# Mutating a minibinder against a DUF3617 family protein

The binder covered a surface of strands and adjoining loops on a DUF3617 family protein from Alphaproteobacteria. Aromatic and aliphatic side chains lay among charged ones there, and the loops exposed backbone groups for hydrogen bonding.

Target sequence: MKNLIIFLILMLLPQFAYAKENLVLKGYWFECEFSEKTVPPKDQCEMLDDDGFNFKEDVAIHVKNISSKETKCKKNKIGQCFQSNTKSINITIGRSDQIKFQDSNLILTFLGCSQKFKLKNYINFIEAMPDKKRCFWTGKKHFYLKKFDGSVNIKK

Starting binder, 64 residues: RRFFLDEYDEEPELPSDEDVVEKKVEIQNGFLVEPFYLKDGELLIVAKDRDGRYWVKLYDAEDY

Predicted complex (target, then binder):
């Protein structure tokens, strides 16, 4: 009876061991914004017609959504357009030699400064948190990415 | 544009003094960096490199 109790306790310990999870990202993810600036965010992250990434294994390719270029758009405070079409977008491929993706970190190198963002995957969005010591072009706050599951058309 | 500032060969149009609430000047990575805090809650970052090129971006001051 004592040996059985000890055995059961040992069998339970591996079940509760915390597994360190690496973030695995695939597909097209674009910058998005919440309509209310509450913590935690109250509503869905609304995709912007702006910067994004195509994630493939350990590679991130910078892309730009250009779908609202041909029409008037709803804009946020700083002039970024919101994406209206959820079925199809047009993108251009950016310069990826300034971007690295490694171990759930996105590393942007610009103006002689490398900025690391720690990525955290939530159900409906990604939070990208900059390191405490920031390049002057990074800003103070994290940014968010939303997955686009519609058709992506690459333009030149 | 969140990740990349716009490049200019000449000094950009700076906000008028009456629109500026606060400004600081600092040096970072060889750039002369000047943030302009504006009355409407915007933040304009102007950076000048050693080659005389300017780099500019507008932020929401609450998000910077």
């Amino acid at each position: 009876m004592k040996n059985l109790i000890i055995f059961l306790i040992l069998m339970l310990l591996p079940q509760f061991a915390y597994a360190k999870e690496n973030l695995v990202l695939k597909g097209y993810w674009f910058e998005c914004e919440f309509s209310e600036k509450t913590v935690p965010p109250k509503d869905q992250c609304e995709m912007l017609d702006d910067d994004g990434f195509n994630f493939k294994e350990d590679v991130a390719i910078h892309v730009k959504n250009i779908s609202s270029k041909e029409t008037k758009c709803k804009k946020n405070k700083i002039g970024q357009c919101f994406q209206s079409n959820t079925k199809s977008i047009n993108i251009t491929i950016g310069r990826s030699d300034q971007i690295k993706f490694q171990d759930s970190n996105l590393i942007l190198t610009f103006l002689g400064c490398s900025q690391k963002f720690k990525l955290k995957n939530y159900i409906n969005f990604i939070e990208a948190m900059p390191d405490k010591k920031r390049c002057f072009w990074t800003g103070k706050k994290h940014f968010y990415l939303k997955k686009f599951d519609g058709s992506v058309n690459i333009k030149k | 544009r969140r990740f990349f500032l716009d490049e200019y060969d000449e000094e950009p149009e700076l906000p008028s003094d009456e629109d500026v609430v606060e400004k600081k000047v600092e040096i970072q990575n060889g750039f002369l960096v000047e943030p302009f805090y504006l009355k409407d809650g915007e933040l304009l970052i102007v950076a000048k490199d050693r080659d005389g090129r300017y780099w500019v971006k507008l932020y929401d001051a609450e998000d910077y």

All structures and shifts in binding came from computation, not from measurement. At each step a script mutated the best binder so far, called the incumbent, and the variant was compared with it.

## Step 1: Phe3 to Ile and Tyr59 to Phe

Phe3, in the binder's N-terminal loop, lay against the target's Asp51, Phe53, Leu108 and Phe143. Tyr59, in its fifth strand, hydrogen-bonded to the backbone of target Trp137. With Ile and Phe substituted, the variant was a better predicted binder and became the incumbent.

Ile3 kept those neighbors except Leu108. Phe59 rested on target Trp137, Thr138 and Gly139, while binder Lys57 took up bonding to the Trp137 backbone. This may have made the hydroxyl dispensable, though neither mutation was tested alone.

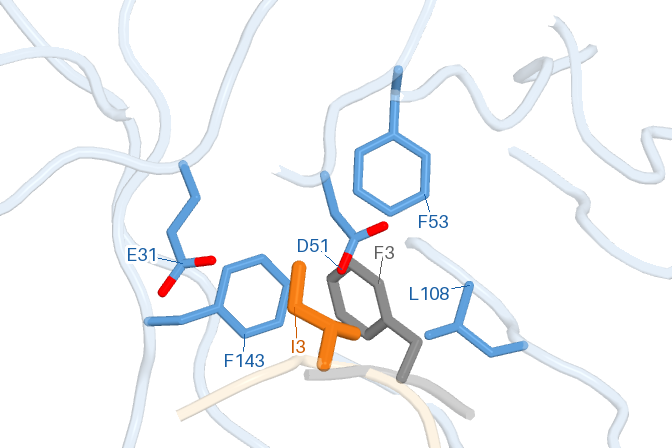
Phe3 to Ile near target Asp51, Phe53, Leu108 and Phe143, with the old side chain gray, the new one orange and target residues blue. Only one of the repeated predictions is pictured each time, with dashes for its possible hydrogen bonds; the discussion ignores those that don't recur across predictions.

## Step 2: Arg1 to Leu and Ile3 to Leu

Arg1 touched target Ile78, and Ile3 met Asp51, Phe53 and Phe143. Changing both to Leu was predicted to diminish binding, so the incumbent stayed.

Leu1 only grazed target Glu31, Asp50 and Gln80, and Leu3 lost Asp51. Removing a positive charge near acidic residues may have hurt, as may the altered branching at position 3.

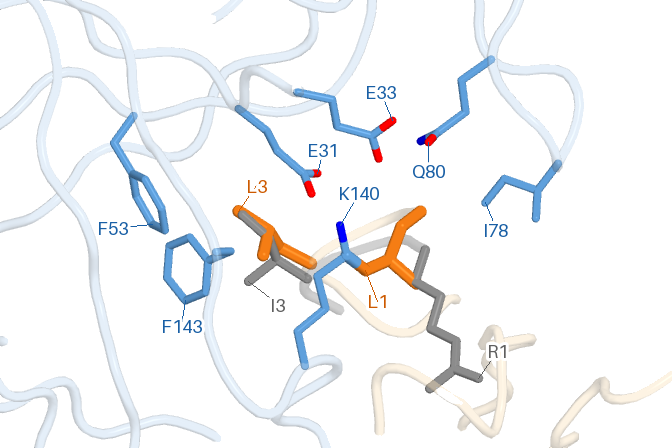
Arg1 to Leu and Ile3 to Leu, with target Glu31, Phe53, Ile78, Gln80 and Phe143.

## Step 3: Gln28 to Glu

Gln28, in the second strand, leaned on target Phe136. The Glu variant scored about level with the incumbent and was not kept. It made the same contact, which apparently did not require a neutral amide.

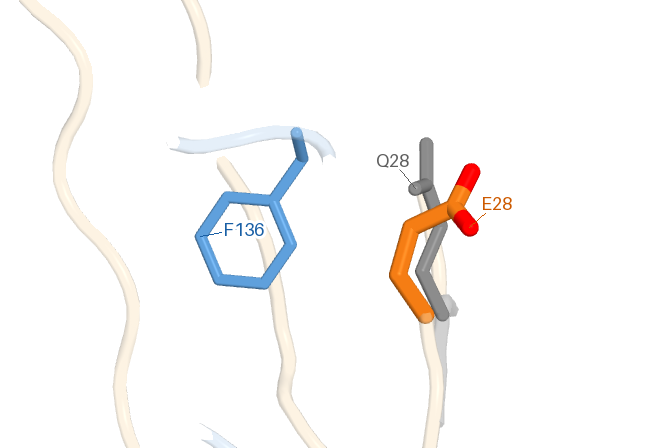
Gln28 to Glu beside target Phe136.

## Step 4: Arg1 to Tyr and Tyr64 to Val

At one end of the binder, Arg1 touched target Ile78. At the other, Tyr64 lay against target Phe136, hydrogen-bonding to its backbone and to Arg134. The variant with Tyr1 and Val64 was far less likely to bind, by the model, and was discarded.

It could not be placed reliably on the target. Losing either the charge or the phenolic ring could have been responsible.

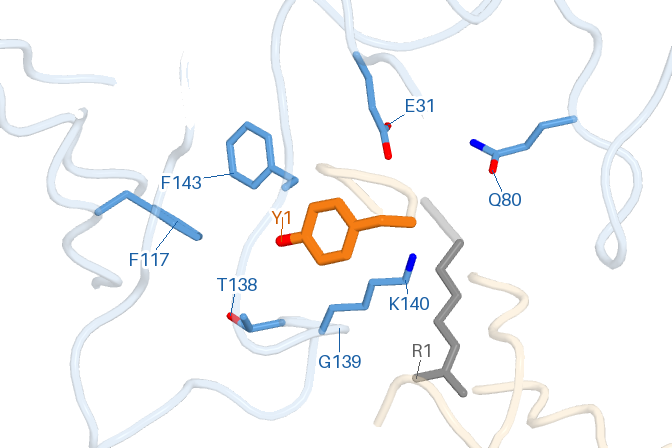
Arg1 to Tyr, with target Glu31, Gln80, Lys140 and Phe143.

## Step 5: Phe59 to Arg

Phe59 covered the target loop from Trp137 to Gly139. Arg in its place was predicted to bind much worse and was dropped.

No dependable bound structure emerged. A flexible, charged side chain probably could not replace a flat ring on this loop.

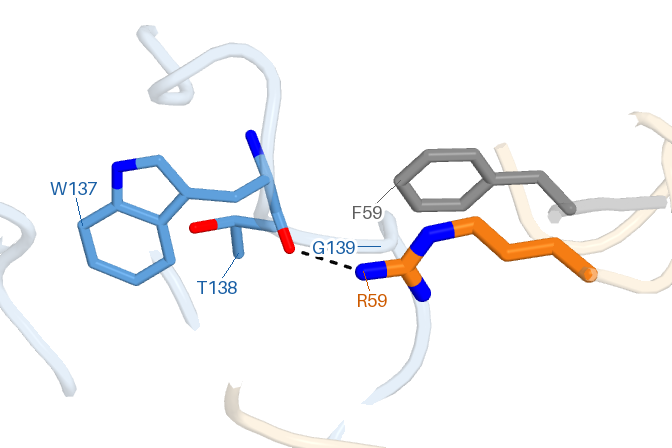
Phe59 to Arg, with target Trp137, Thr138 and Gly139.

## Step 6: Phe31 to Tyr

The binder's Phe31, in the third strand, contacted target Leu111. Tyr left predicted binding essentially unchanged, and the incumbent stood. The ring still met Leu111, and the hydroxyl found no target partner.

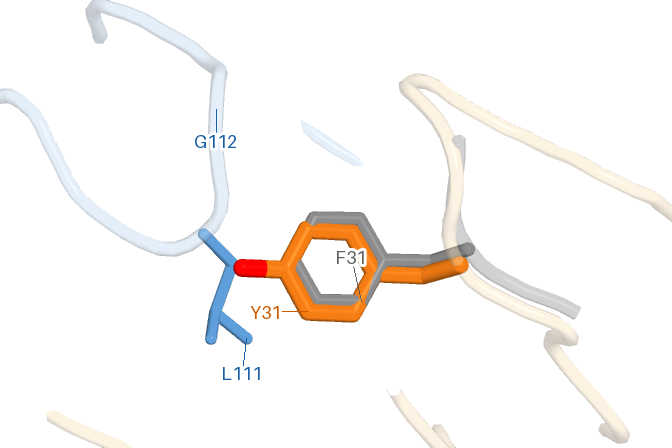
Phe31 to Tyr beside target Leu111 and Gly112.

## Step 7: Phe31 to Tyr and Trp55 to Tyr

Phe31 shared target Leu111 with Trp55 of the fifth strand. Converting both to Tyr was predicted to boost binding, and both mutations were carried forward.

Each tyrosine still touched Leu111, so the contacts did not explain the gain. Because Tyr31 alone had been neutral, the smaller ring at position 55 probably mattered, either by itself or together with Tyr31.

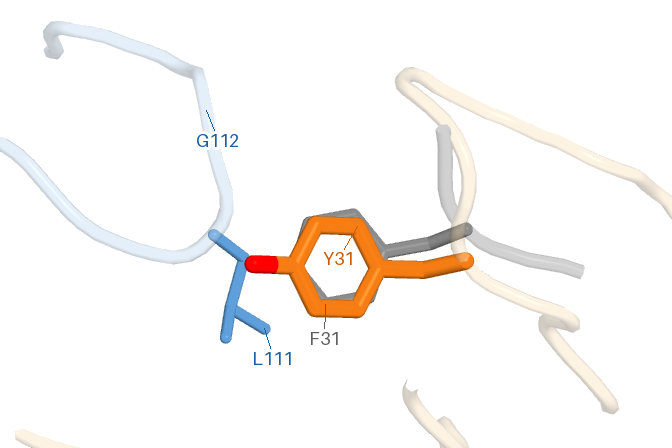
Phe31 to Tyr, one of the paired mutations, with target Leu111 and Gly112.

## Step 8: Asp63 to Tyr

Asp63, in the C-terminal loop, made a backbone-to-backbone hydrogen bond with target Lys140 and lay against Lys141. Tyr gave a poorer predicted binder, which was set aside.

Both contacts survived. The cost may instead have come from removing a negative charge beside these lysines.

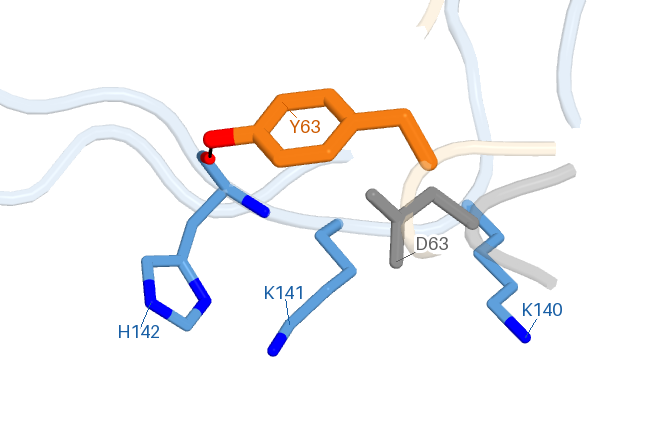
Asp63 to Tyr near target Lys140, Lys141 and His142.

## Step 9: Tyr64 to Phe

Tyr64 touched target Phe136 and Thr138 and hydrogen-bonded to Arg134 and the Phe136 backbone. The Phe variant scored below the incumbent and was not retained.

Phe64 lost these interactions and settled against target Gly139. The hydroxyl had probably held the ring in place by bonding to the target's backbone.

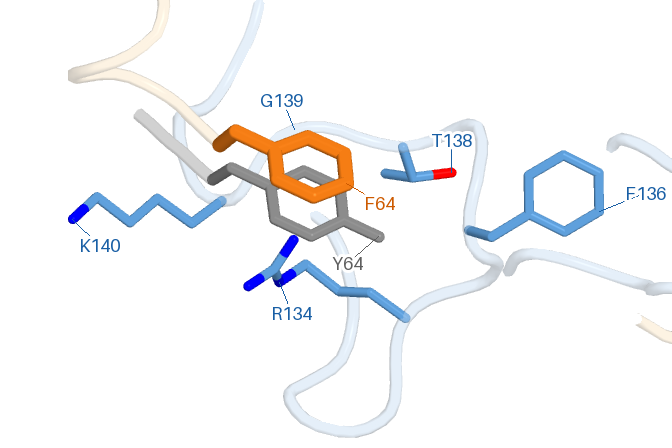
Tyr64 to Phe, with target Arg134, Phe136, Thr138 and Gly139.

## Step 10: Phe4 to Leu and Lys57 to Ser

Phe4, in the N-terminal loop, sat among target Asp51, Phe53, His62, Ile99, Leu108 and Phe110. Lys57, in the fifth strand, bonded to the backbone of target Trp137. Introducing Leu and Ser was predicted to diminish binding sharply, and the incumbent remained.

Leu4 merely brushed Asp51, while Ser57, presumably too short, made no lasting target contact. This step could not separate the two losses.

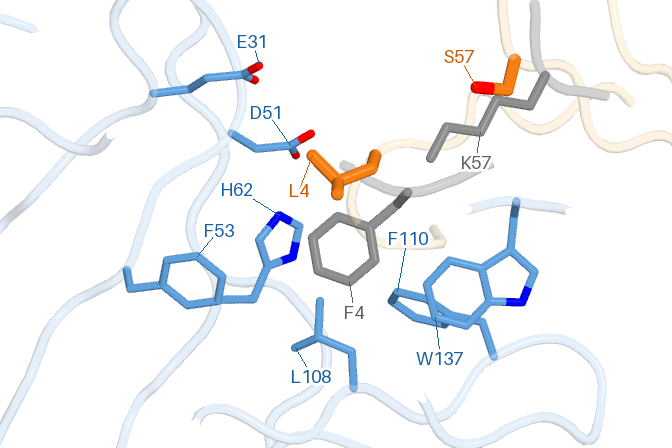
Phe4 to Leu and Lys57 to Ser, with target Asp51, His62, Leu108, Phe110 and Trp137.

## Step 11: Leu5 to Met

Leu5, also in the N-terminal loop, touched target Leu111 and Trp137. With Met there, the design was more likely to bind, by the model, and took over as incumbent.

Met5 exchanged Leu111 for Phe110 and Phe136 while keeping Trp137. Its flexible, sulfur-containing chain plausibly fitted better among these aromatic rings. Binder Arg1 also gained a salt bridge to target Asp51, although it came close to the like-charged target Lys64.

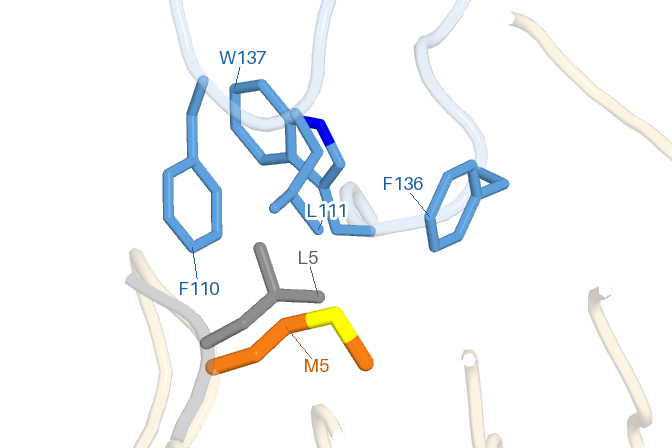
Leu5 to Met among target Phe110, Leu111, Phe136 and Trp137.

## Step 12: Phe4 to Pro

Phe4 now rested on target His62, Leu108 and Phe110. Pro produced a far poorer predicted binder and was rejected.

Pro4 touched Phe110 and Trp137 but left His62 and Leu108, and binder Arg1 lost its salt bridge. Proline's short reach and constrained backbone likely disturbed the loop.

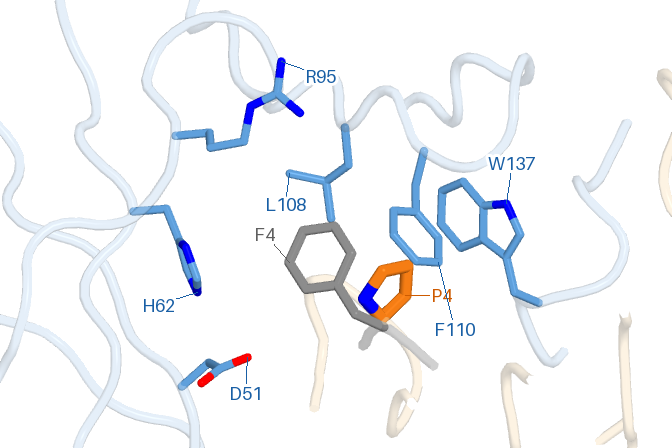
Phe4 to Pro, with target His62, Leu108, Phe110 and Trp137.

## Step 13: Tyr31 to Leu

Tyr31 lay against target Leu111. Leu was predicted to bind about as well, and the incumbent was retained. The contact persisted, suggesting that nonpolar bulk sufficed without an aromatic ring.

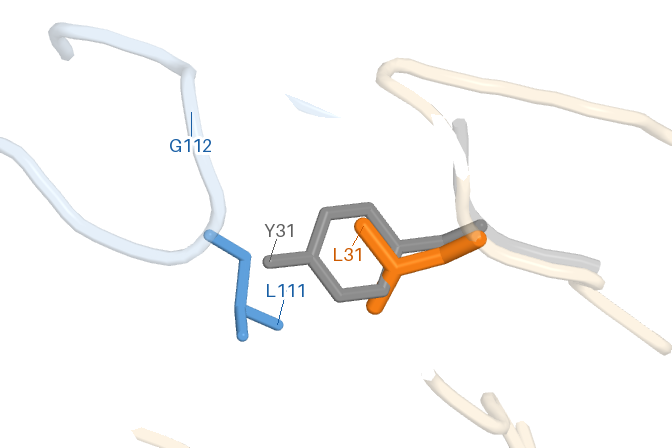
Tyr31 to Leu beside target Leu111 and Gly112.

## Step 14: Ile45 to Met

Ile45, in the fourth strand, only skimmed target Phe136. Met made no clear difference to predicted binding and was not adopted. It met Phe136 more fully, but extra contact there evidently added little.

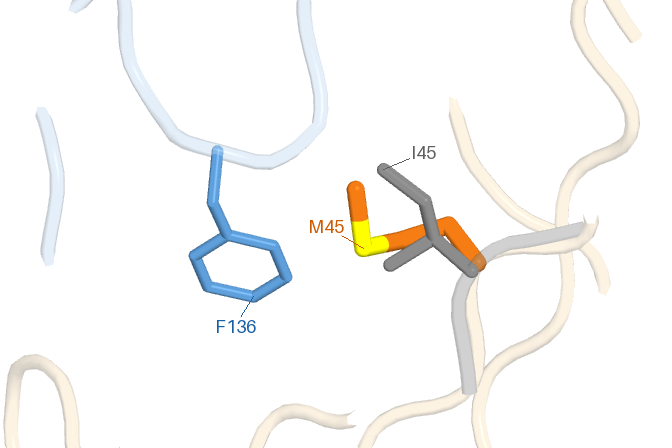
Ile45 to Met beside target Phe136.

## Step 15: Ile3 to Met and Phe59 to Asn

Ile3 contacted target Asp51, Phe53 and Phe143, while Phe59 covered Trp137 to Gly139. The variant with Met3 and Asn59 scored far below the incumbent and was abandoned.

Met3 lost Asp51, Asn59 had no stable hold on the target, and the salt bridge from binder Arg1 disappeared. Given step 5, the missing ring was a likely cause, though Met3 may have contributed.

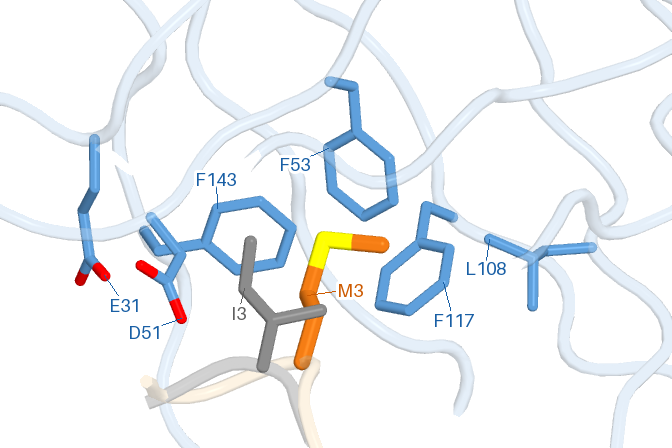
Ile3 to Met, with target Asp51, Phe53, Leu108 and Phe143.

## Step 16: Ile45 to Tyr and Phe59 to Leu

Ile45 lightly touched target Phe136, and Phe59 lay along the adjoining residues Trp137 to Gly139. With Tyr and Leu, the design was much less likely to bind, by the model, and the incumbent held.

Its position on the target was uncertain. Leu may have been an inadequate substitute for the flat ring, or the bulkier Tyr45 may have crowded the interface.

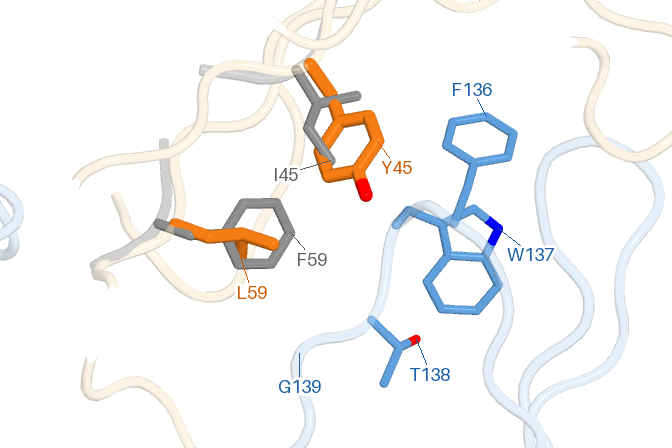
Phe59 to Leu and Ile45 to Tyr, laid onto the incumbent's pose, with target Phe136 through Gly139.

## Step 17: Phe4 to Leu and Gln28 to Asn

Phe4 touched target His62, Leu108 and Phe110, and Gln28 touched Phe136. Substituting Leu and Asn left predicted binding about the same, so neither was kept.

Leu4 met His62, Phe110 and Trp137, and its backbone hydrogen-bonded to target Asp51. Asn28 retained Phe136. This tolerance of Leu4 pointed to Lys57 to Ser as the likelier cause of the drop in step 10, although the accompanying residues differed.

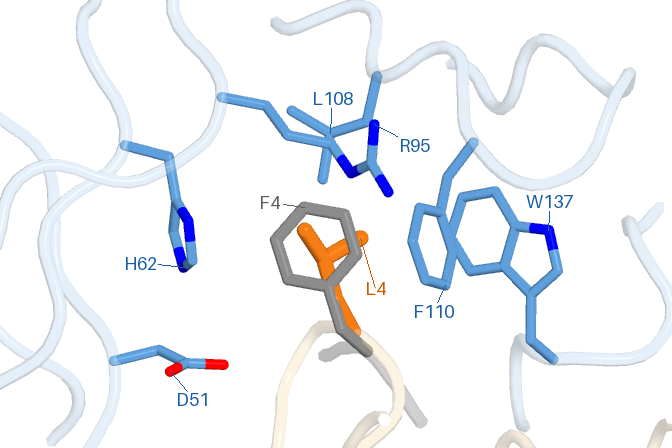
Phe4 to Leu, with target Asp51, His62, Leu108, Phe110 and Trp137.

## The resulting design

The best design arose in step 11 and carried Phe3 to Ile, Leu5 to Met, Phe31 to Tyr, Trp55 to Tyr and Tyr59 to Phe. It was a far better predicted binder than the start, with a confidently modelled interface.

Final binder: RRIFMDEYDEEPELPSDEDVVEKKVEIQNGYLVEPFYLKDGELLIVAKDRDGRYYVKLFDAEDY

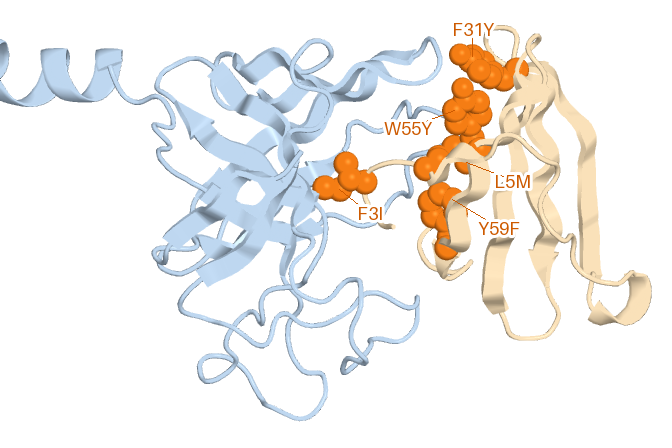
The final complex, with the target pale blue, the binder pale orange and side chains differing from the start as orange spheres.

## What the target wanted from a binder

The predictions favored nonpolar side chains at binder positions 3 to 5, against the patch around target Phe53, Phe110, Trp137 and Phe143. Ile3, Phe4 and Met5 served well, and position 4 appeared to accept Leu but not Pro. Nearby, binder Arg1 and Arg2 paired with target Asp51, Glu31 and Glu33.

Along the target loop from Phe136 to Lys141, the predictions favored a flat ring at binder position 59, a hydroxyl-bearing ring at 64, Asp over Tyr at 63, and probably a long hydrogen-bond donor such as Lys at 57. Against target Leu111, Tyr55 was preferred to Trp, at least alongside Tyr31. Binder positions 28, 31 and 45 tolerated conservative changes.

The clearest things to avoid, by the model, were proline at position 4 and loss of the ring at 59, followed by removal of the Tyr64 hydroxyl or replacement of Asp63 with Tyr.